Changes to a nanobody directed at a HEAT repeat domain-containing protein

The target was a HEAT repeat domain-containing protein from Actinomycetes.

Target sequence: MTSHEETIDWGELATAIGVDPNSGGDGVARRALAHLLGDEALRRAVDWYIDGRPAAEHARSVLWLLRPAPARARCAEIYRTDADPARRHLAVELLRVVATGEDLPLVGEFLADDDPAIQTWGVGVLDQLLFGDLVTVGEAAPYLRAAEEHPNPSVREKRAEMRAYLDRR

Starting nanobody, numbered sequentially along the chain: QVQLVESGGGLVQPGRSLRLSCAASGYTIEYYYSAWYRQAPGKQRELVASINIVDQTDYADSVKGRFTISRDNGKNTVYLQMNSLKPEDTAVYYCNVDDGRYWGQGTQVTVSS

Structure prediction before any mutation:
Amino acid sequence: MTSHEETIDWGELATAIGVDPNSGGDGVARRALAHLLGDEALRRAVDWYIDGRPAAEHARSVLWLLRPAPARARCAEIYRTDADPARRHLAVELLRVVATGEDLPLVGEFLADDDPAIQTWGVGVLDQLLFGDLVTVGEAAPYLRAAEEHPNPSVREKRAEMRAYLDRR
Amino acid sequence: QVQLVESGGGLVQPGRSLRLSCAASGYTIEYYYSAWYRQAPGKQRELVASINIVDQTDYADSVKGRFTISRDNGKNTVYLQMNSLKPEDTAVYYCNVDDGRYWGQGTQVTVSS
């Protein structure tokens, strides 16, 4: 069966992935794969992982590799709206792994949450973004101060541990 | 400072059992995804077992039914119970926490054929 080729708009795909001969193959391939999978499949991958369905670990690994906006948005949606604390915890922990610089404001939201686990993952997002050079120290400065002064000792411990790489910059 | 220390490896006969431990310090495993990987000489490192923050687990097909990952958050330790060991399980086993960010030094498991 050859019908799948007939549904691919190669022009739309090239535009969506932003092919740039200077950016290398890995980034281009990741954007192409995320585009081909589509927003709804990427959102469902979050739920697939959270629900512990077969091969959930592989869904997590694909999301980690792609860091796709629909999945990041689905994690945030579950955090804000789901009644089940375990599902919110899994969504926030997954978001910590897949976050990009666009998610920096969520650090403030998580640090302000009443749940100590959410607070801990909040500084974890900050740590991941800085460790991966996805945000600058300047962009992160207000969040770094909030973590230093945070009432949760796990947040303060993680902030102190981050000095191991931040002080070298 | 984050440290992961594996223990429990050794030389065993096929069919026997081993229990690996990964003791974490400077890091609270309760809040993070944990995994055991293994690497035989000349082969790529492969995922063996994983456990997430609500104790959902996953296993490589080659070890399902024989290996069990668990954790004790009070001891800040992740375990791998390895039953019915086979020569092909021979490898260095590594504890991994936080999706590849922190690794132990590895513990050798040798199953004599």

All structures and binding effects described here were computed, and experiments would be needed to confirm them.

(1) Y31W/D99G was predicted to impair binding severely relative to the starting design, which remained the template. Binder Tyr31, in CDR1, had rested against target Ala117, Thr120 and Trp121, while Asp99, in CDR3, had formed a salt bridge with target Arg60. The mutant could not be placed reliably on the target. A bulkier ring at 31 or the missing carboxylate at 99 may have been responsible.

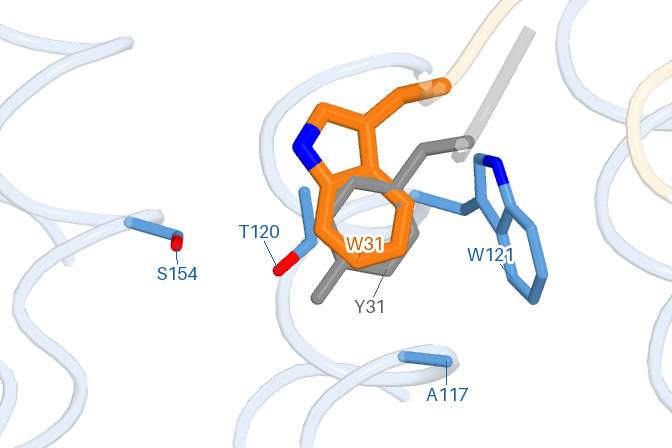
Y31W beside target Ala117, Thr120, Trp121 and Ser154, with the old side chain gray, the new one orange and target residues blue. Dashes in these pictures mark polar contacts in a single prediction; the text goes by what most predictions agree on, which may be fewer bonds.

(2) Y32E/V54I gave a large predicted loss and was discarded. In the template, Tyr32 of CDR1 lay against target Arg96, and Val54 of CDR2 touched target Leu90. Glutamate might have been expected to suit a neighboring arginine, and isoleucine adds only one carbon, yet no dependable model of the complex emerged to show which change did the harm.

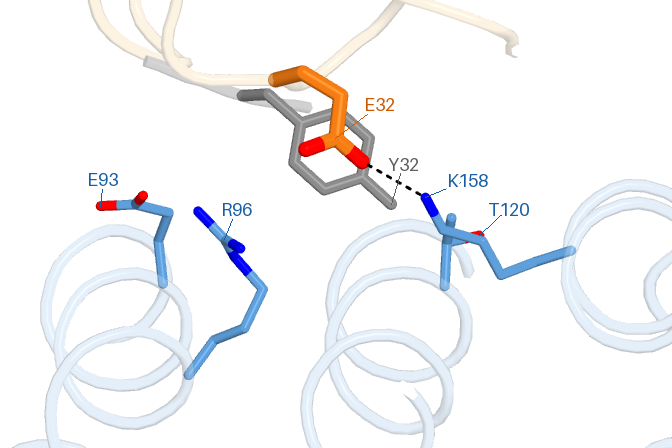
Y32E with target Glu93, Arg96, Thr120 and Lys158.

(3) Y31H/D99F was a far poorer predicted binder, and the template was kept. Its binding geometry was uncertain. Histidine would offer target Trp121 a smaller, more polar ring than tyrosine, and phenylalanine could not replace the charge pairing of binder Asp99 with target Arg60.

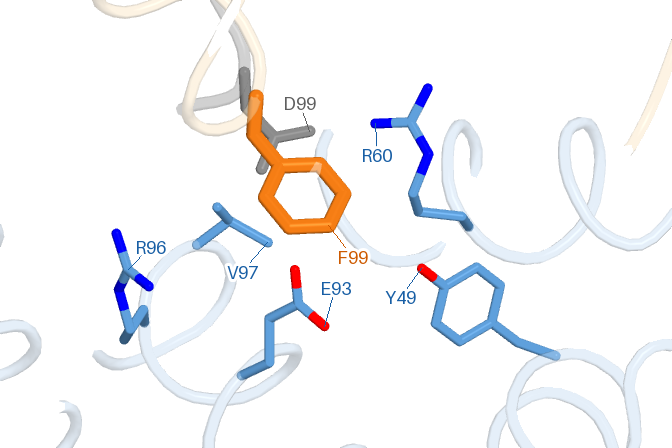
D99F with target Tyr49, Arg60, Glu93, Arg96 and Val97.

(4) Y33N left predicted binding essentially unchanged and was not adopted. Like the tyrosine it replaced in CDR1, Asn33 hydrogen-bonded to target Glu57 and lay against target Arg60. A small amide could apparently do the work of the aromatic side chain in this charged patch.

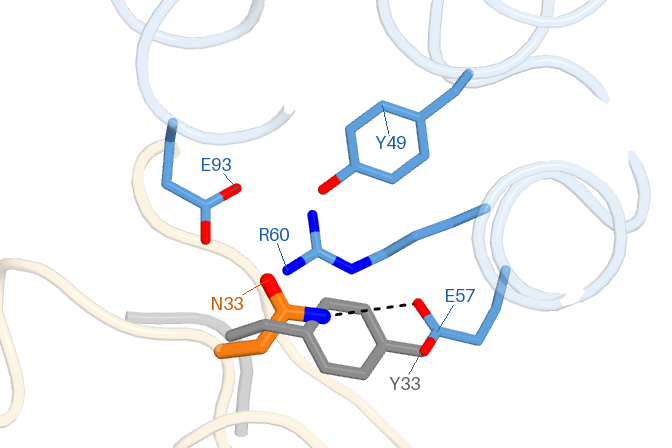
Y33N with target Tyr49, Glu57, Arg60 and Glu93.

(5) G100Y was predicted to improve binding and became the template. Gly100, in CDR3, had made no persistent contact, whereas Tyr100 hydrogen-bonded to target Ser61 and packed against target Trp64. The adjacent binder Asp99 also gained contact with that tryptophan. The ring probably helped by covering a previously unused part of the target helix.

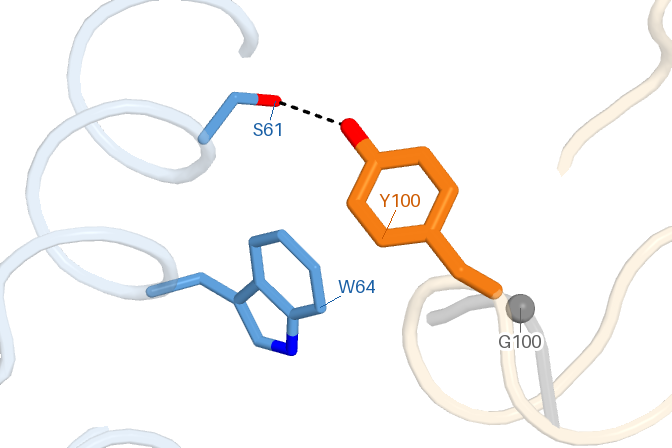
G100Y beside target Ser61 and Trp64.

(6) Y31F/R101Y was computed to be strongly unfavorable and was rejected. Arg101, in CDR3, had formed a salt bridge with target Asp127 and leaned on target Phe131. Tyrosine removed that positive charge, while Phe31 kept the CDR1 ring without its hydroxyl. The mutant had no well-defined bound position, and the two effects could not be separated.

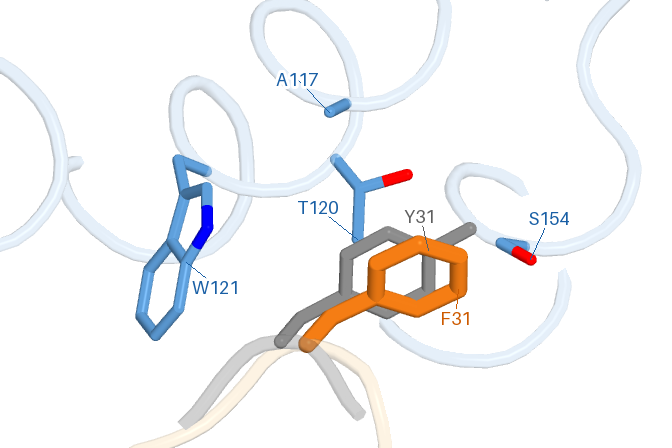
Y31F with target Ala117, Thr120, Trp121 and Ser154.

(7) Y33N/V54A produced a predicted gain, and both changes were carried forward. In this template, binder Tyr33 only packed against target Arg60; Asn33 kept that contact and added a hydrogen bond to target Glu57. Binder Ala54 still reached target Leu90. Elsewhere in CDR2, Ser50 gained a hydrogen bond to target Glu57, and Asn52 settled against target Tyr49. Smaller side chains may have let the loops fit more closely. Y33N alone had been neutral, but on a different template, so neither change could be given the credit.

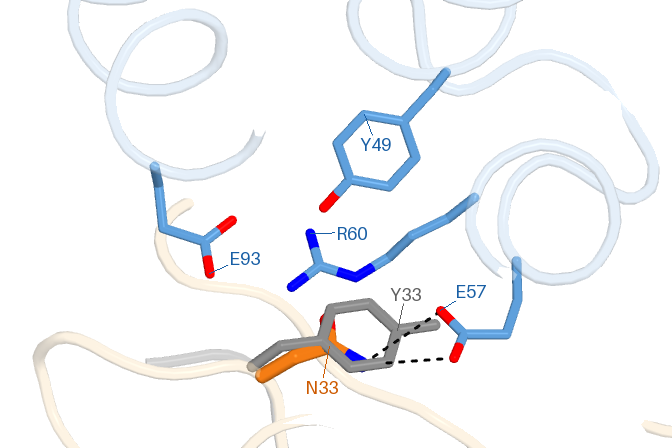
Y33N among target Tyr49, Glu57, Arg60 and Glu93.

(8) R101K was predicted to diminish binding, so arginine was retained. Binder Lys101 preserved the salt bridge with target Asp127 but no longer touched target Phe131. Hydrogen bonds from binder Asp98 to target Gln128 and from binder Ser50 to target Glu57 also disappeared. Charge alone thus seemed insufficient, perhaps because the flat guanidinium group of arginine packs better against an aromatic ring.

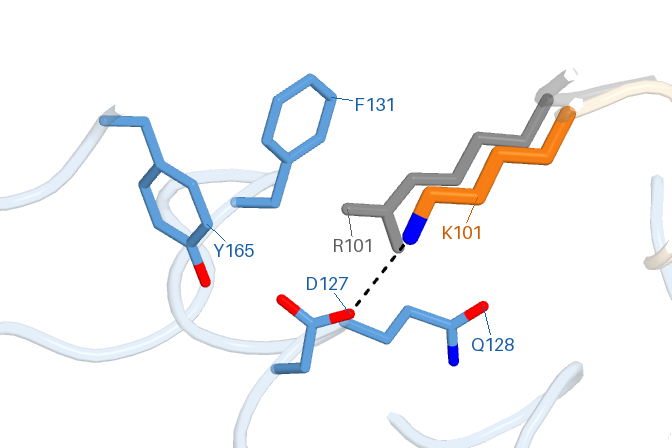
R101K with target Asp127, Gln128, Phe131 and Tyr165.

(9) G26Y/Q56F was a poorer predicted binder and was set aside. Tyr26, in CDR1, only grazed the target, as glycine had. In CDR2, Phe56 exchanged the hydrogen bond between glutamine and the backbone of target Ile50 for packing against target Asp51 and Gly52, a polar surface probably ill suited to a phenyl ring. Binder Tyr27 and Thr28 gained hydrogen bonds to target Lys158 and Glu157, respectively, but some contacts with target Glu57 and Arg60 were lost.

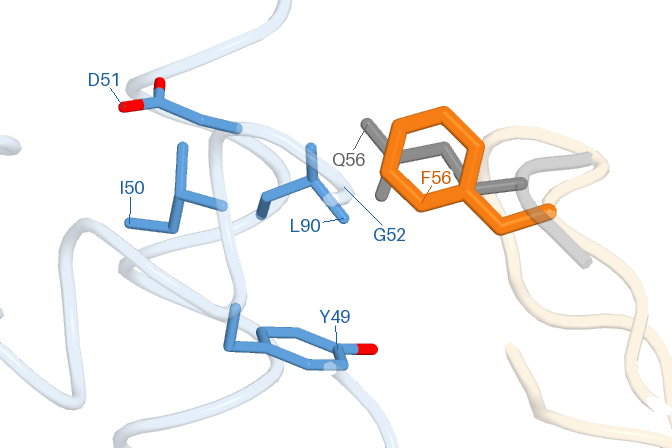
Q56F with target Tyr49, Ile50, Asp51, Gly52 and Leu90.

(10) Y32Q/Y100F was predicted to boost binding and replaced the template. Binder Gln32 gave up the tyrosine's contact with target Arg96 and hydrogen-bonded to target Lys158. Nearby, binder Thr28 and Tyr31 gained hydrogen bonds to target Glu161 and Ser154, respectively. Binder Phe100 lost the hydrogen bond to target Ser61 but lay against both that serine and Trp64, suggesting that the hydroxyl was dispensable. The new polar contacts of CDR1 offered a plausible explanation, although neither change was tested alone.

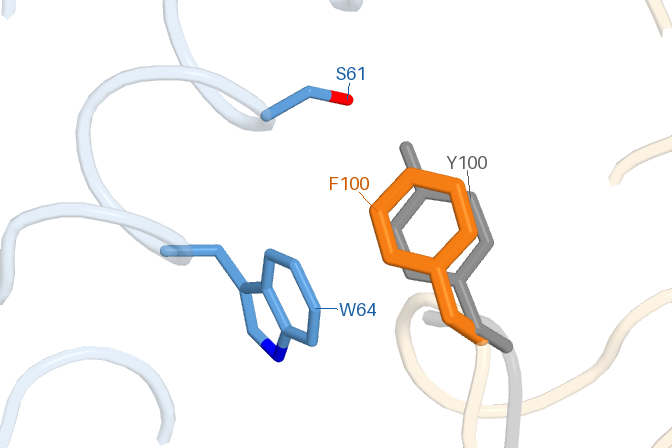
Y100F beside target Ser61 and Trp64.

(11) D58Y/D99E resulted in a predicted loss and was not kept. Asp58, in CDR2, had hydrogen-bonded to the backbone of target Ala56 and Glu57 at the start of a helix, where a short carboxylate is often well suited. Tyr58 bonded to target His58 instead. Binder Glu99 kept the salt bridge with target Arg60 but lost a backbone hydrogen bond to target Trp64, and CDR1 lost hydrogen bonds too. The larger side chains may have shifted the whole fit.

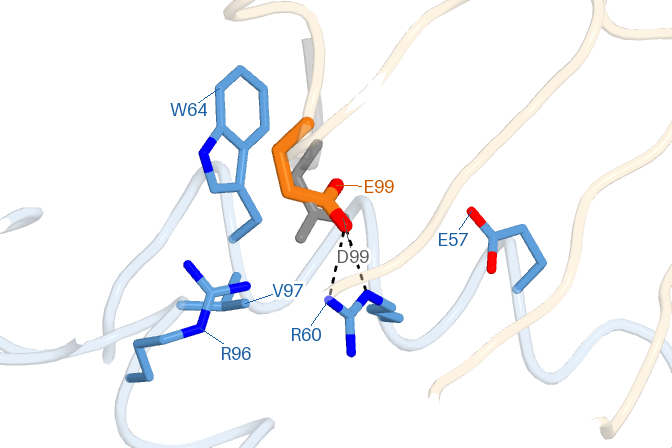
D99E with target Glu57, Arg60, Trp64, Arg96 and Val97.

(12) S50N was computed to be unfavorable, and serine stayed in CDR2. Both residues touched and hydrogen-bonded to target Glu57, so the direct contacts did not explain the result. The cost may have been indirect: binder Asn33 and Asp99 lost hydrogen bonds to target Arg60 and Trp64, respectively, and binder Asp58 lost contact with target Ala55.

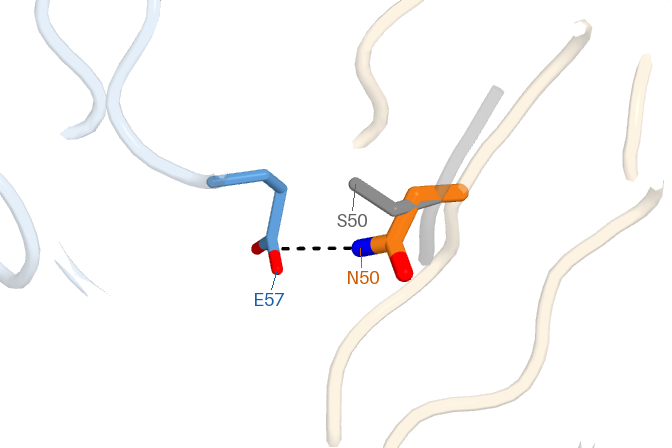
S50N beside target Glu57.

(13) I53R/F100H was predicted to diminish binding sharply and was dropped. Ile53, in CDR2, had nestled among target His89, Leu90, Glu93 and Trp121. No trustworthy arrangement was found for the mutant. A long, charged arginine may have fitted this partly hydrophobic site poorly, and histidine may have covered target Trp64 less well than phenylalanine.

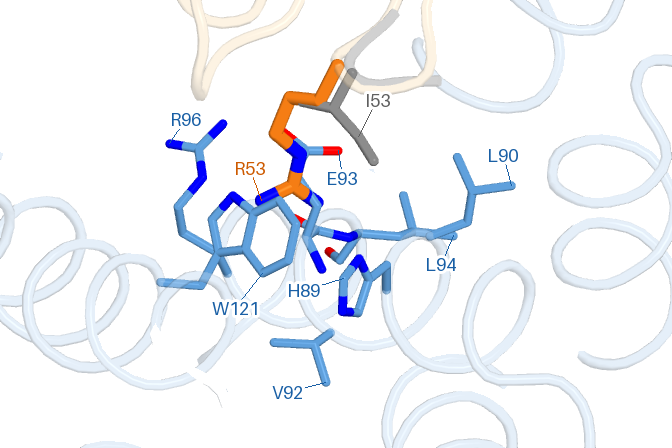
I53R, overlaid on the template's pose, with target His89, Leu90, Glu93 and Trp121.

(14) Y27R/D58S was a much poorer predicted binder, leaving the template unchanged. Arg27 turned a marginal CDR1 contact into a salt bridge with target Asp127, but sat near the like charge of target Lys158. Binder Ser58 lacked the aspartate's hydrogen bonds to the target backbone and scarcely reached target Glu57. Binder Gln32 and Asn33 also lost hydrogen bonds. Added salt bridges, including one from binder Asp99 to target Arg96, apparently did not compensate.

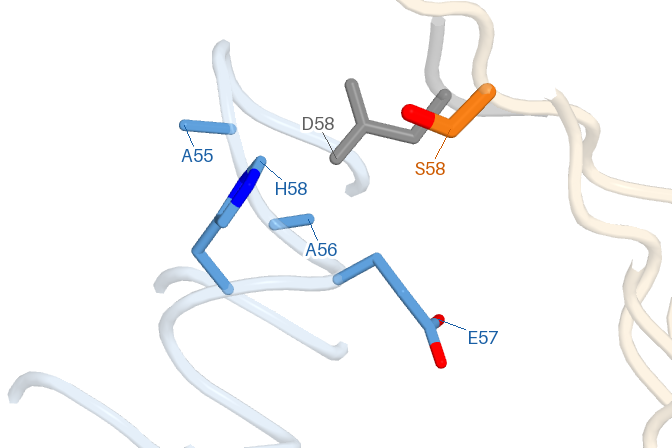
D58S with target Ala55, Ala56, Glu57 and His58.

(15) I53K/D99H was predicted to impair binding greatly and was not adopted. Lysine introduced a charge where binder Ile53 had packed against target Leu90 and Trp121, and histidine removed the acidic partner of target Arg60. Either could have mattered, but the modelled complex was too uncertain to interpret.

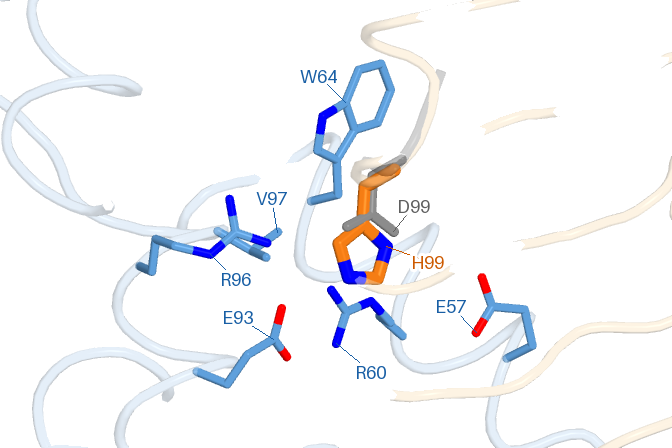
D99H, overlaid on the template's pose, with target Glu57, Arg60, Trp64 and Val97.

The best design overall was mutant 10, which carried Y32Q/Y33N/V54A/G100F and was a far better predicted binder than the starting nanobody, with a confidently modelled interface.

Final sequence: QVQLVESGGGLVQPGRSLRLSCAASGYTIEYQNSAWYRQAPGKQRELVASINIADQTDYADSVKGRFTISRDNGKNTVYLQMNSLKPEDTAVYYCNVDDFRYWGQGTQVTVSS

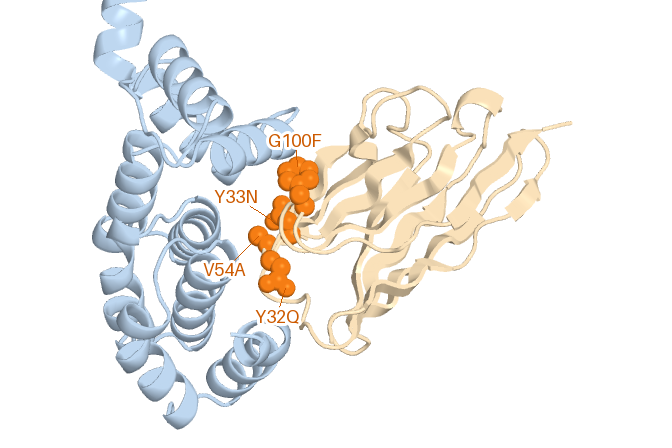
The final complex, with the target pale blue, the binder pale orange and side chains that differ from the start as orange spheres.

The predictions favored a binder that engaged this target with all three loops. In CDR3, they favored a phenylalanine or tyrosine ring at 100 against target Trp64, and arginine over lysine at 101 for target Asp127 and Phe131. Binder Asp98 and Asp99 supplied acidic partners for target Arg96 and Arg60. In CDR1, the preferred combination placed Tyr31 against target Trp121, with amides at 32 and 33 reaching target Lys158 and Glu57. In CDR2, it comprised small residues at 50 and 54, hydrophobic Ile53, and Gln56 and Asp58 bonded to the target backbone.

The predictions disfavored even the modest changes S50N and R101K. Mutants that replaced binder Tyr31, Gln56, Asp58 or Asp99, or put a positive charge at 53, were also poorer predicted binders, although each of those changes was tested only alongside another.